Tuning an antibody against a staphylococcal nuclease homologue

The target, a staphylococcal nuclease homologue from Burkholderiales (possibly one domain of it): MLSATLLCLVVGISDGDTLTARCGQPGAYEQVKVRIHTIDAPERKQPFGNRSRESLSELCFQQQARIQHLDTDRYGRTVASVECRGKDVAQHQVSTGMAWENMRRDAVTP

The starting antibody Fv: VH: EVKLEESGGGLVQPGGSMKLSCVASGFTFTNYMMNWVRQSPEKGLEWVAEIISLTGLIVTYYAESVKGRFTISSDKSKRSVYLQMNNLRAEDTGIYFCSLIYKIGDYWGQGTLVTVSS VL: QAVVTQESALTTSPGETVTLTCRSSTGAVTDDDVVNWVQEKPDHLFTGLIGGTYHRYPGVPARFSGSLIGDKAALTITGAQTDDEAIYFCALLIGTHWVFGGGTKLTVL

The predicted pose of the binder on its target:
């Protein structure tokens, strides 16, 4: 599948690696739940979970995001790379200690 | 400081049309989300429509009760958002507020009254 | 048709902590949902307090906080003040539509 860059407005933050965006596309992209590719963030109840969510919120909440769709996971979330404020979100969360890098080794390569 | 001012309300007969305006000042028109929300004694607050302005893209959303009858639009050069209301019904009566959700706040105007009555 | 339910009225006293809740007919409110809180003072003076369930807007007093409690969204006022007397609305993003609750009238005596 050829990736397309979506321009979206981030309207919700679930945790430090998951957000909700409105992209205005008919069908599946009108509003998407995005899992940010290559990182794992603590869940809200785990140590630093609230800090991780707040870090993503400060970067992305109510900002335009560039979202490059890479995959759809088994829960229907868009697995994507995300850029907010000109910054790669995965890199930001890892470099500030708010998420761990987790390169997916079992990702299916077409 | 961000300020919003609605105008265009008044008395209109059922089946009539009306256009509301919301003029915004005190912020830079880049990426924003603006909403029309109405208030009535019978239904409280009711979301009506939303416009999202992104670089190179305008997106709109409508409540089911107004879809097909109302159109939200904007004019960045006039710092304005509009609500064109057609085929008005008595249940559309209320005070109409515009709200702006922009990274530093959720700002509301003071409202404009729309009365739909024969 | 989704319905969002709030307490119709609550009474508190200055200095007390009070929690307002926001329930959805579609199921539990979770971190995957988006919740906004808005304050209405006379006459129709609306001010947004919380966006995205947790985000307190700049200029909103630190005594206001958003959270999830059980299956509901919550707005907590820690150390209520007399000028917090107002009507408080939550709005939930359900599907692509915003749905407002009926509002909670908070009295501070």
């Amino acid at each position: 599948m050829l990736s397309a860059t979506l321009l979206c407005l981030v309207v919700g933050i679930s945790d430090g690696d998951t957000l909700t965006a409105r992209c205005g596309q008919p069908g599946a992209y009108e509003q998407v739940k995005v899992r940010i590719h290559t990182i794992d963030a603590p869940e809200r109840k785990q140590p630093f979970g609230n800090r991780s969510r707040e870090s993503l919120s400060e970067l992305c909440f109510q900002q335009q995001a560039r979202i490059q769709h890479l995959d759809t996971d088994r829960y229907g979330r868009t697995v994507a790379s995300v850029e907010c404020r000109g910054k790669d979100v995965a890199q930001h969360q890892v470099s500030t200690g708010m998420a761990w890098e987790n390169m997916r080794r079992d990702a299916v390569t077409p | 400081e961000v300020k919003l001012e609605e105008s265009g309300g008044g008395l209109v007969q059922p089946g009539g049309s009306m256009k509301l305006s919301c003029v915004a000042s005190g912020f830079t028109f880049t990426n924003y989300m603006m909403n029309w929300v109405r208030q009535s004694p019978e239904k409280g607050l009711e979301w009506v429509a939303e416009i999202i302005s992104l670089t190179g893209l305008i997106v709109t959303y409508y409540a089911e009760s107004v879809k097909g009858r109302f159109t939200i639009s904007s004019d960045k050069s006039k710092r304005s958002v509009y609500l064109q209301m057609n085929n008005l019904r008595a249940e559309d009566t209320g005070i109409y507020f515009c709200s702006l959700i922009y990274k530093i706040g959720d700002y509301w105007g003071q409202g404009t009254l729309v009365t739909v009555s024969s | 048709q989704a319905v969002v339910t709030q307490e119709s009225a609550l009474t508190t006293s200055p200095g007390e902590t009070v929690t307002l809740t926001c329930r959805s007919s579609t199921g539990a409110v979770t971190d995957d949902d988006v919740v906004n809180w808005v304050q209405e003072k006379p006459d129709h003076l609306f001010t947004g307090l919380i966006g995205g369930t947790y985000h307190r807007y700049p200029g909103v007093p630190a005594r206001f906080s958003g959270s999830l409690i059980g299956d509901k969204a919550a707005l907590t006022i820690t150390g209520a003040q007399t000028d917090d007397e107002a009507i408080y609305f939550c709005a939930l993003l359900i599907g692509t539509h915003w749905v407002f609750g009926g509002g909670t009238k908070l009295t501070v005596l």

Residues are numbered sequentially along each chain. Antibody residues are marked HC (heavy chain) or LC (light chain), and unmarked ones belong to the target. The site spans strands bearing hydrophobic L7, L9 and V11 and polar R22, K33, Q62 and Q64, with R53 and S57 on a helix and Y29, R44 and F61 in loops. All structures and outcomes here are model predictions, untested by experiment.

1. HC M33F, HC I52G and LC T96S alter residues that pack on L9 (both HC positions) or contact R22 (HC I52 and LC T96). The modelled interface deteriorates sharply, and no reliable pose emerges. Adding a rigid ring while deleting a neighbouring side chain may spoil the fit around L9.

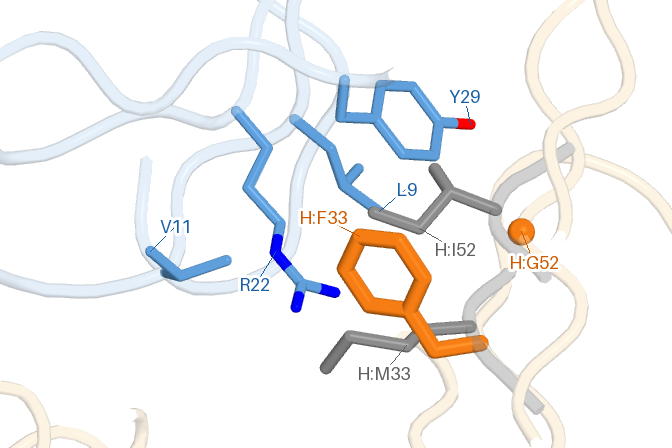
HC M33F and HC I52G near L9 and R22, with old side chains gray, new ones orange and target residues blue. Only one of the repeated predictions is pictured each time, with dashes for its possible hydrogen bonds; the text follows the consensus of the predictions, so the two can differ.

2. LC D31W and LC D32S replace CDR-L1 aspartates that form salt bridges with R44 and K33, while HC Y102H changes a residue grazing Q62. The combination is predicted to be neutral. Both bridges go, but LC W31 keeps a backbone hydrogen bond to S14 and LC S32 hydrogen-bonds to K33, which may compensate.

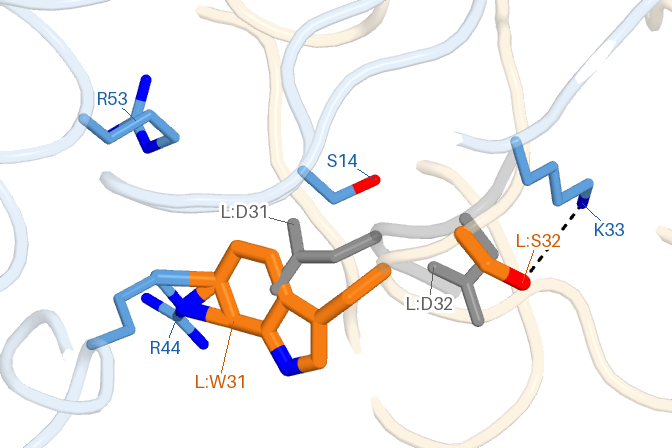
LC D31W and LC D32S with S14, K33 and R44.

3. In CDR-H2, HC L54Y replaces a leucine lying against L7, C8, L9 and Q64, and HC T55S a threonine whose backbone bonds to Q64. LC Y54L removes a ring touching R44 and R53. The variant scores far below the starting design and has no dependable pose. Either leucine–tyrosine swap could be responsible.

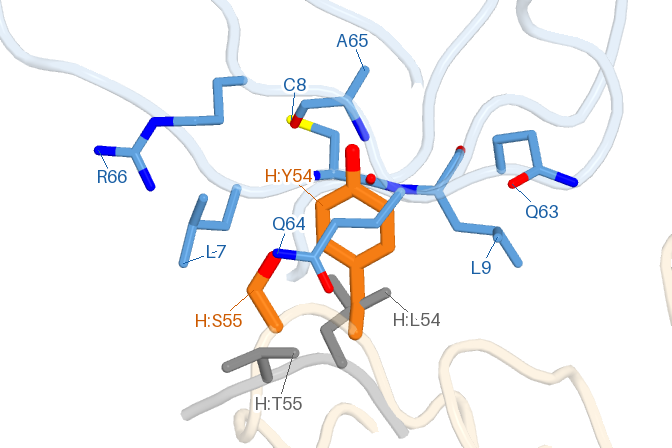
HC L54Y and HC T55S overlaid on the earlier pose, near L7, L9 and Q64.

4. LC L93H and LC G95A change CDR-L3 residues that meet Q31, through packing and a backbone hydrogen bond respectively. The pair is predicted to be deleterious. The histidine bonds to R22 and Q31, but the alanine loses the backbone bond, and HC I52 and HC Y61 slip off R22. The loop may need glycine's flexibility.

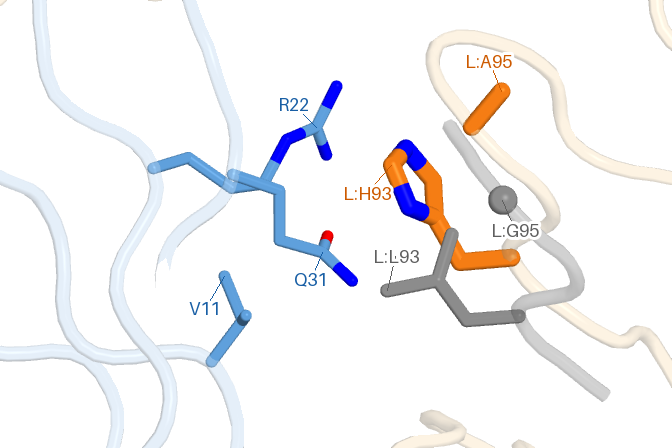
LC L93H and LC G95A beside R22 and Q31.

5. HC L57Q replaces a leucine brushing L7, HC G105S a glycine with no lasting contact, and LC T96N a threonine whose backbone bonds to R22. The modelled interface improves, and all three mutations carry forward. LC N96 hydrogen-bonds to R22 and the backbone of Y29, while HC I52 and HC Y61 shift from R22 onto Y29. The other new side chains make only glancing contacts. Engaging Y29 may be what helps, though no single mutation can be credited.

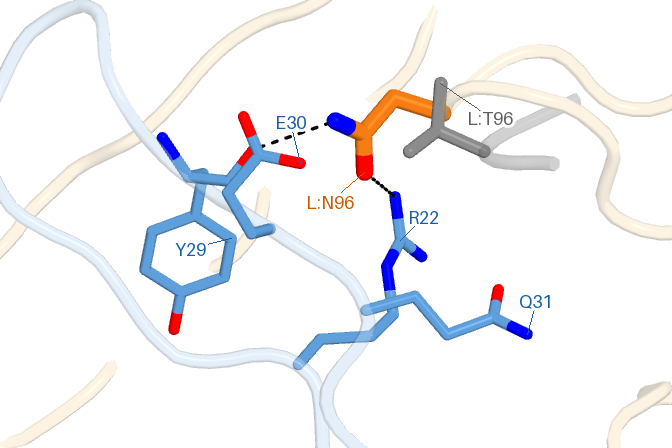
LC T96N with R22, Y29 and Q31.

6. HC E50K reverses the charge that pairs with R22, LC L93R replaces a leucine packed on that arginine, and HC L54F enlarges the residue against L7–L9. By the model, this variant is far less likely to bind, and it finds no convincing pose. Placing positive charges beside R22 plausibly causes repulsion, and the ring may also fit poorly.

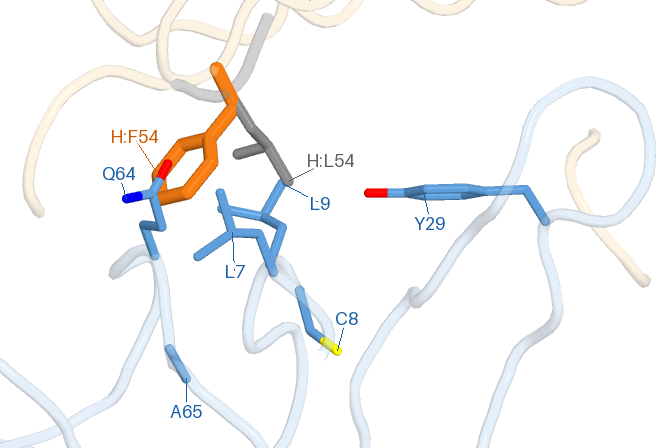
HC L54F overlaid on the earlier pose, near L7, L9 and Y29.

7. HC N31R and HC I52V alter residues resting on Q64 and Y29, and LC Y54L removes the tyrosine that hydrogen-bonds to R44. The result scores below the best design so far. Both HC positions keep their partners, but LC L54 reaches only R53. Losing the hydroxyl and ring against R44 is a likely cost.

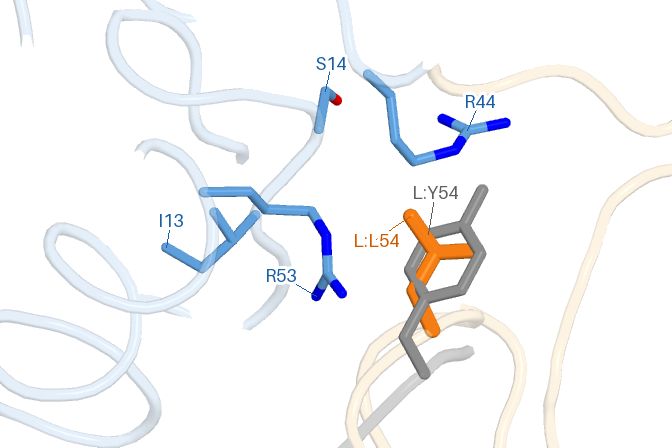
LC Y54L with R44 and R53.

8. HC T55Y replaces a threonine bonded to Q64, LC D31H removes the acid paired with R44, and LC L93A shortens the side chain on R22. The prediction is strongly deleterious, with no settled pose. Since trial 2 tolerates losing that acid, the bulky tyrosine or the lost leucine packing may matter more.

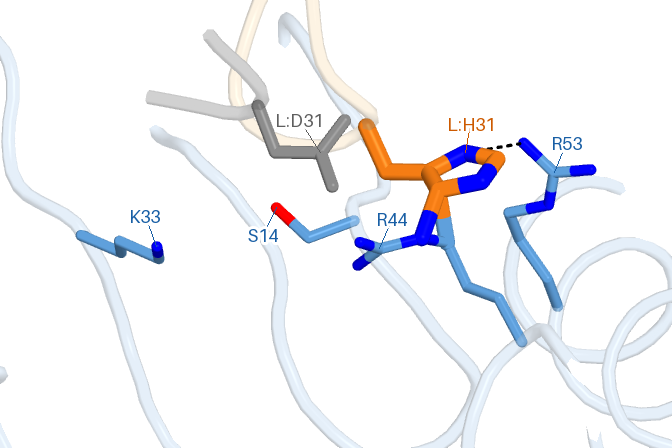
LC D31H near S14 and R44.

9. HC E50F and LC N96L replace polar partners of R22, while LC G52M adds a side chain where glycine skims V11 and F61. The modelled interface deteriorates badly, leaving no trustworthy pose. Hydrophobic replacements cannot supply the hydrogen bonds R22 had, and methionine may lack room.

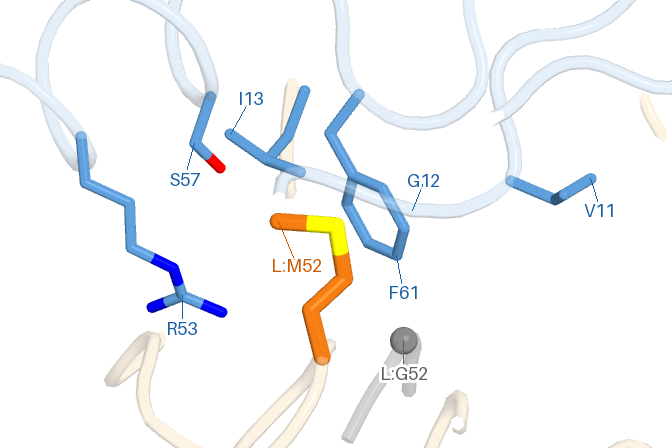
LC G52M near V11 and F61.

10. In CDR-H3, HC I101N replaces an isoleucine packed on Q62, and HC K103G removes a lysine whose backbone bonds to it. The pair is predicted to be beneficial and joins the best design so far. The asparagine adds a hydrogen bond to Q62 while still packing there, and the glycine keeps the backbone bond. Matching amide with amide may help, as may removing a positive charge that sat near R85 in the starting design.

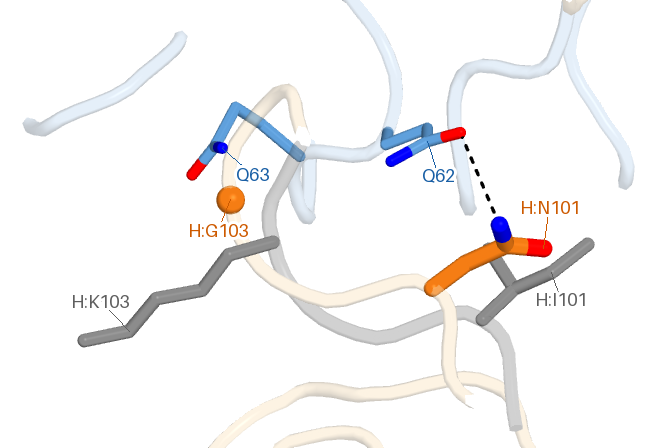
HC I101N and HC K103G beside Q62 and Q63.

11. HC T55S trims the threonine bonded to Q64, and HC I104R replaces an isoleucine lightly touching F61, Q62 and R85. The variant scores level with the best design so far, which stays. The arginine bonds to S57 and packs on E58 and F61, but the hydrogen bonds from HC N101 to Q62 and HC Q57 to Y29 disappear. Gains and losses may cancel.

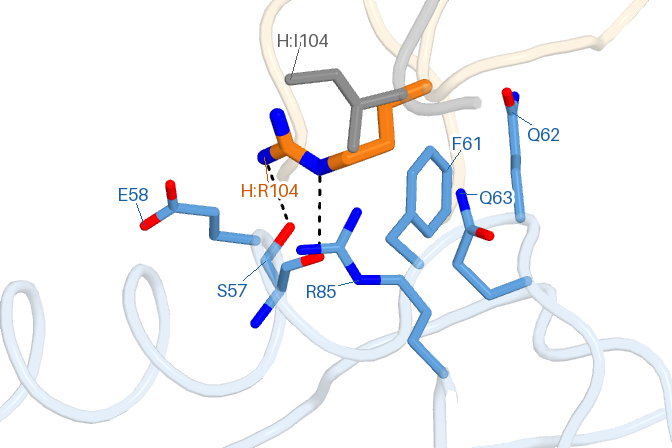
HC I104R with S57, E58, F61 and Q62.

12. HC I52L changes a residue on Y29, and HC L54Y replaces the leucine spanning L7–L9, Y29 and Q64. The model finds this design less likely to bind. Both new residues pack on Y29, but the tyrosine gives up the leucine's other contacts, suggesting that a ring cannot settle against this strand.

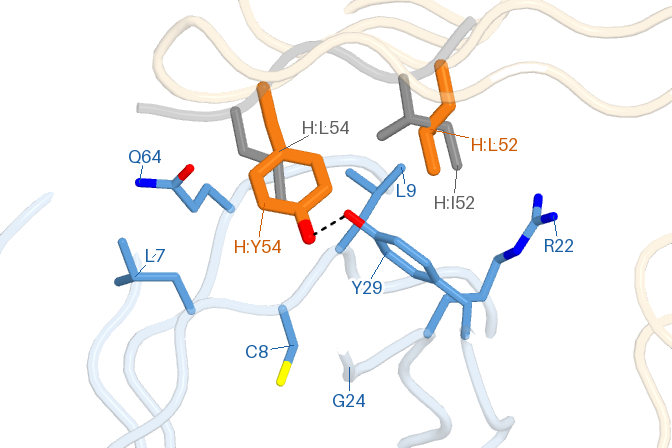
HC I52L and HC L54Y near L7, L9 and Y29.

13. HC T55Y and HC Q57Y replace hydrogen-bond partners of Q64 and Y29, and LC V34T puts a hydroxyl on a residue against V11. Together they are predicted to be deleterious. HC Y55 reaches L7, A65 and R66, and LC T34 bonds to Q31. However, HC Y57 moves to P26, HC I52 leaves Y29 and HC L54 leaves L7, so the new contacts seem to displace more useful ones.

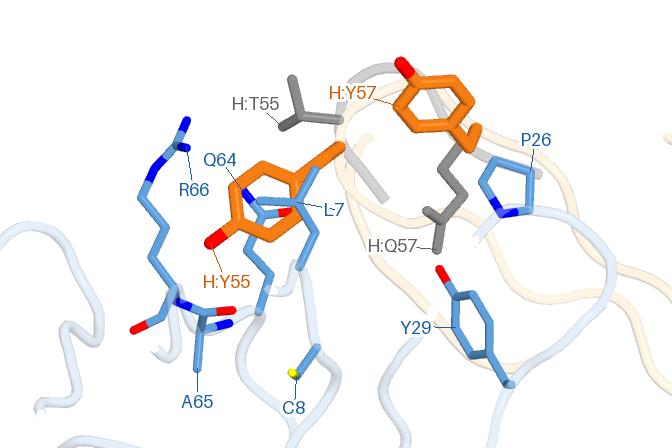
HC T55Y and HC Q57Y with P26, Y29, Q64 and R66.

14. HC T55S again shortens the partner of Q64, and LC N96G removes the amide bonded to R22 and Y29. The modelled interface holds steady, and neither mutation is kept. The serine preserves the Q64 bonds, and the glycine's backbone bonds to R22 and Q31. As packing shifts from Y29 toward R22 and G24, an alternative arrangement appears to serve about as well.

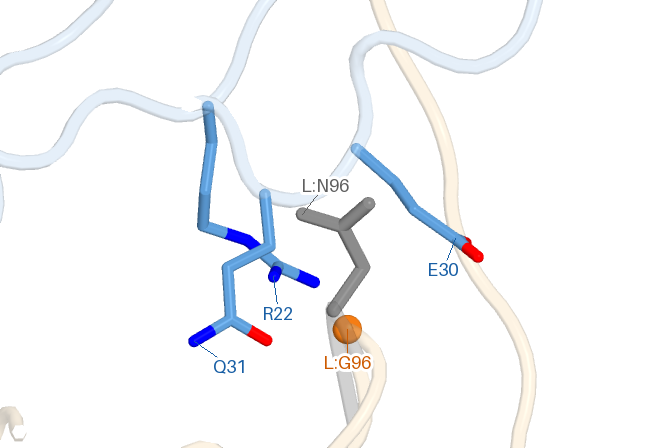
LC N96G near R22 and Q31, with the old binder overlaid on the new pose.

15. HC I52H and HC L54R replace hydrophobic residues on Y29 and L7–L9, while LC Y57R removes a tyrosine bonded to Q62. This variant scores far below the best design so far, without a credible pose. A charge against the leucines, on an already arginine-rich site, is a plausible cause.

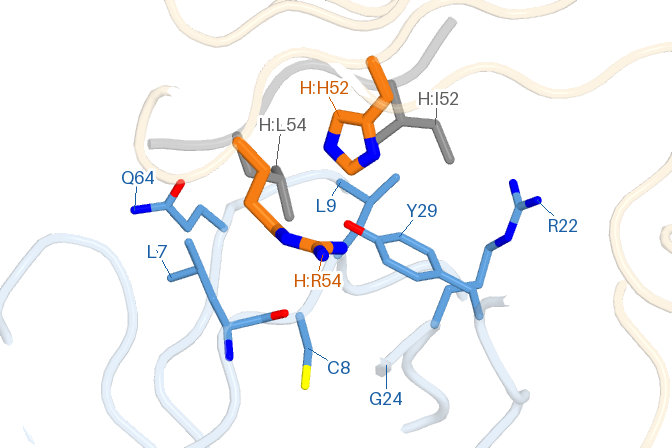
HC I52H and HC L54R overlaid on the earlier pose, near L9, R22 and Y29.

The best design overall comes from trial 10 and carries HC L57Q, HC I101N, HC K103G, HC G105S and LC T96N. It scores above the start, with moderate confidence in its predicted interface.

Its sequence: VH: EVKLEESGGGLVQPGGSMKLSCVASGFTFTNYMMNWVRQSPEKGLEWVAEIISLTGQIVTYYAESVKGRFTISSDKSKRSVYLQMNNLRAEDTGIYFCSLNYGISDYWGQGTLVTVSS VL: QAVVTQESALTTSPGETVTLTCRSSTGAVTDDDVVNWVQEKPDHLFTGLIGGTYHRYPGVPARFSGSLIGDKAALTITGAQTDDEAIYFCALLIGNHWVFGGGTKLTVL

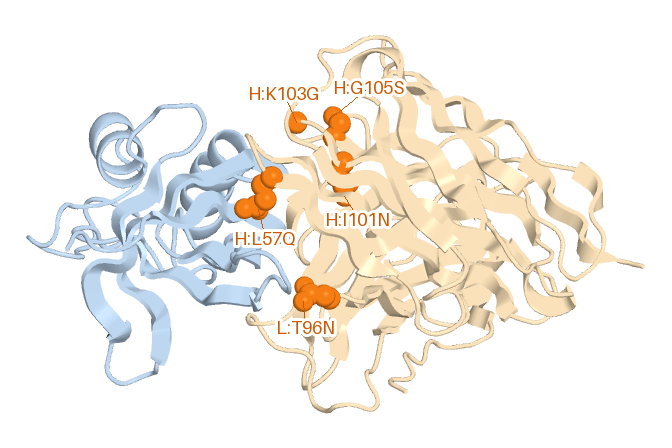
The final complex, with the target pale blue, the binder pale orange and mutated side chains as orange spheres.

The predictions favor aliphatic packing ringed by polar contacts. HC L54 and HC M33 cover the L7–L9 strand, LC V34 covers V11, and HC I52 rests on Y29. Q62 suits hydrogen-bond partners such as HC N101, LC Y57 and the CDR-H3 backbone, while Q64 suits a small hydroxyl residue at HC 55. R22 is best served by acidic HC E50, with LC L93 alongside and asparagine or glycine at LC 96. LC Y54 is worth keeping against R44 and R53, whereas the CDR-L1 salt bridges appear replaceable.

The model disfavors designs with rings or arginine at HC 54, tyrosine at HC 55, positive or hydrophobic replacements for HC E50, or added bulk at the LC 52 and LC 95 glycines. These mutations are all tested in combination, so their individual effects remain inferences.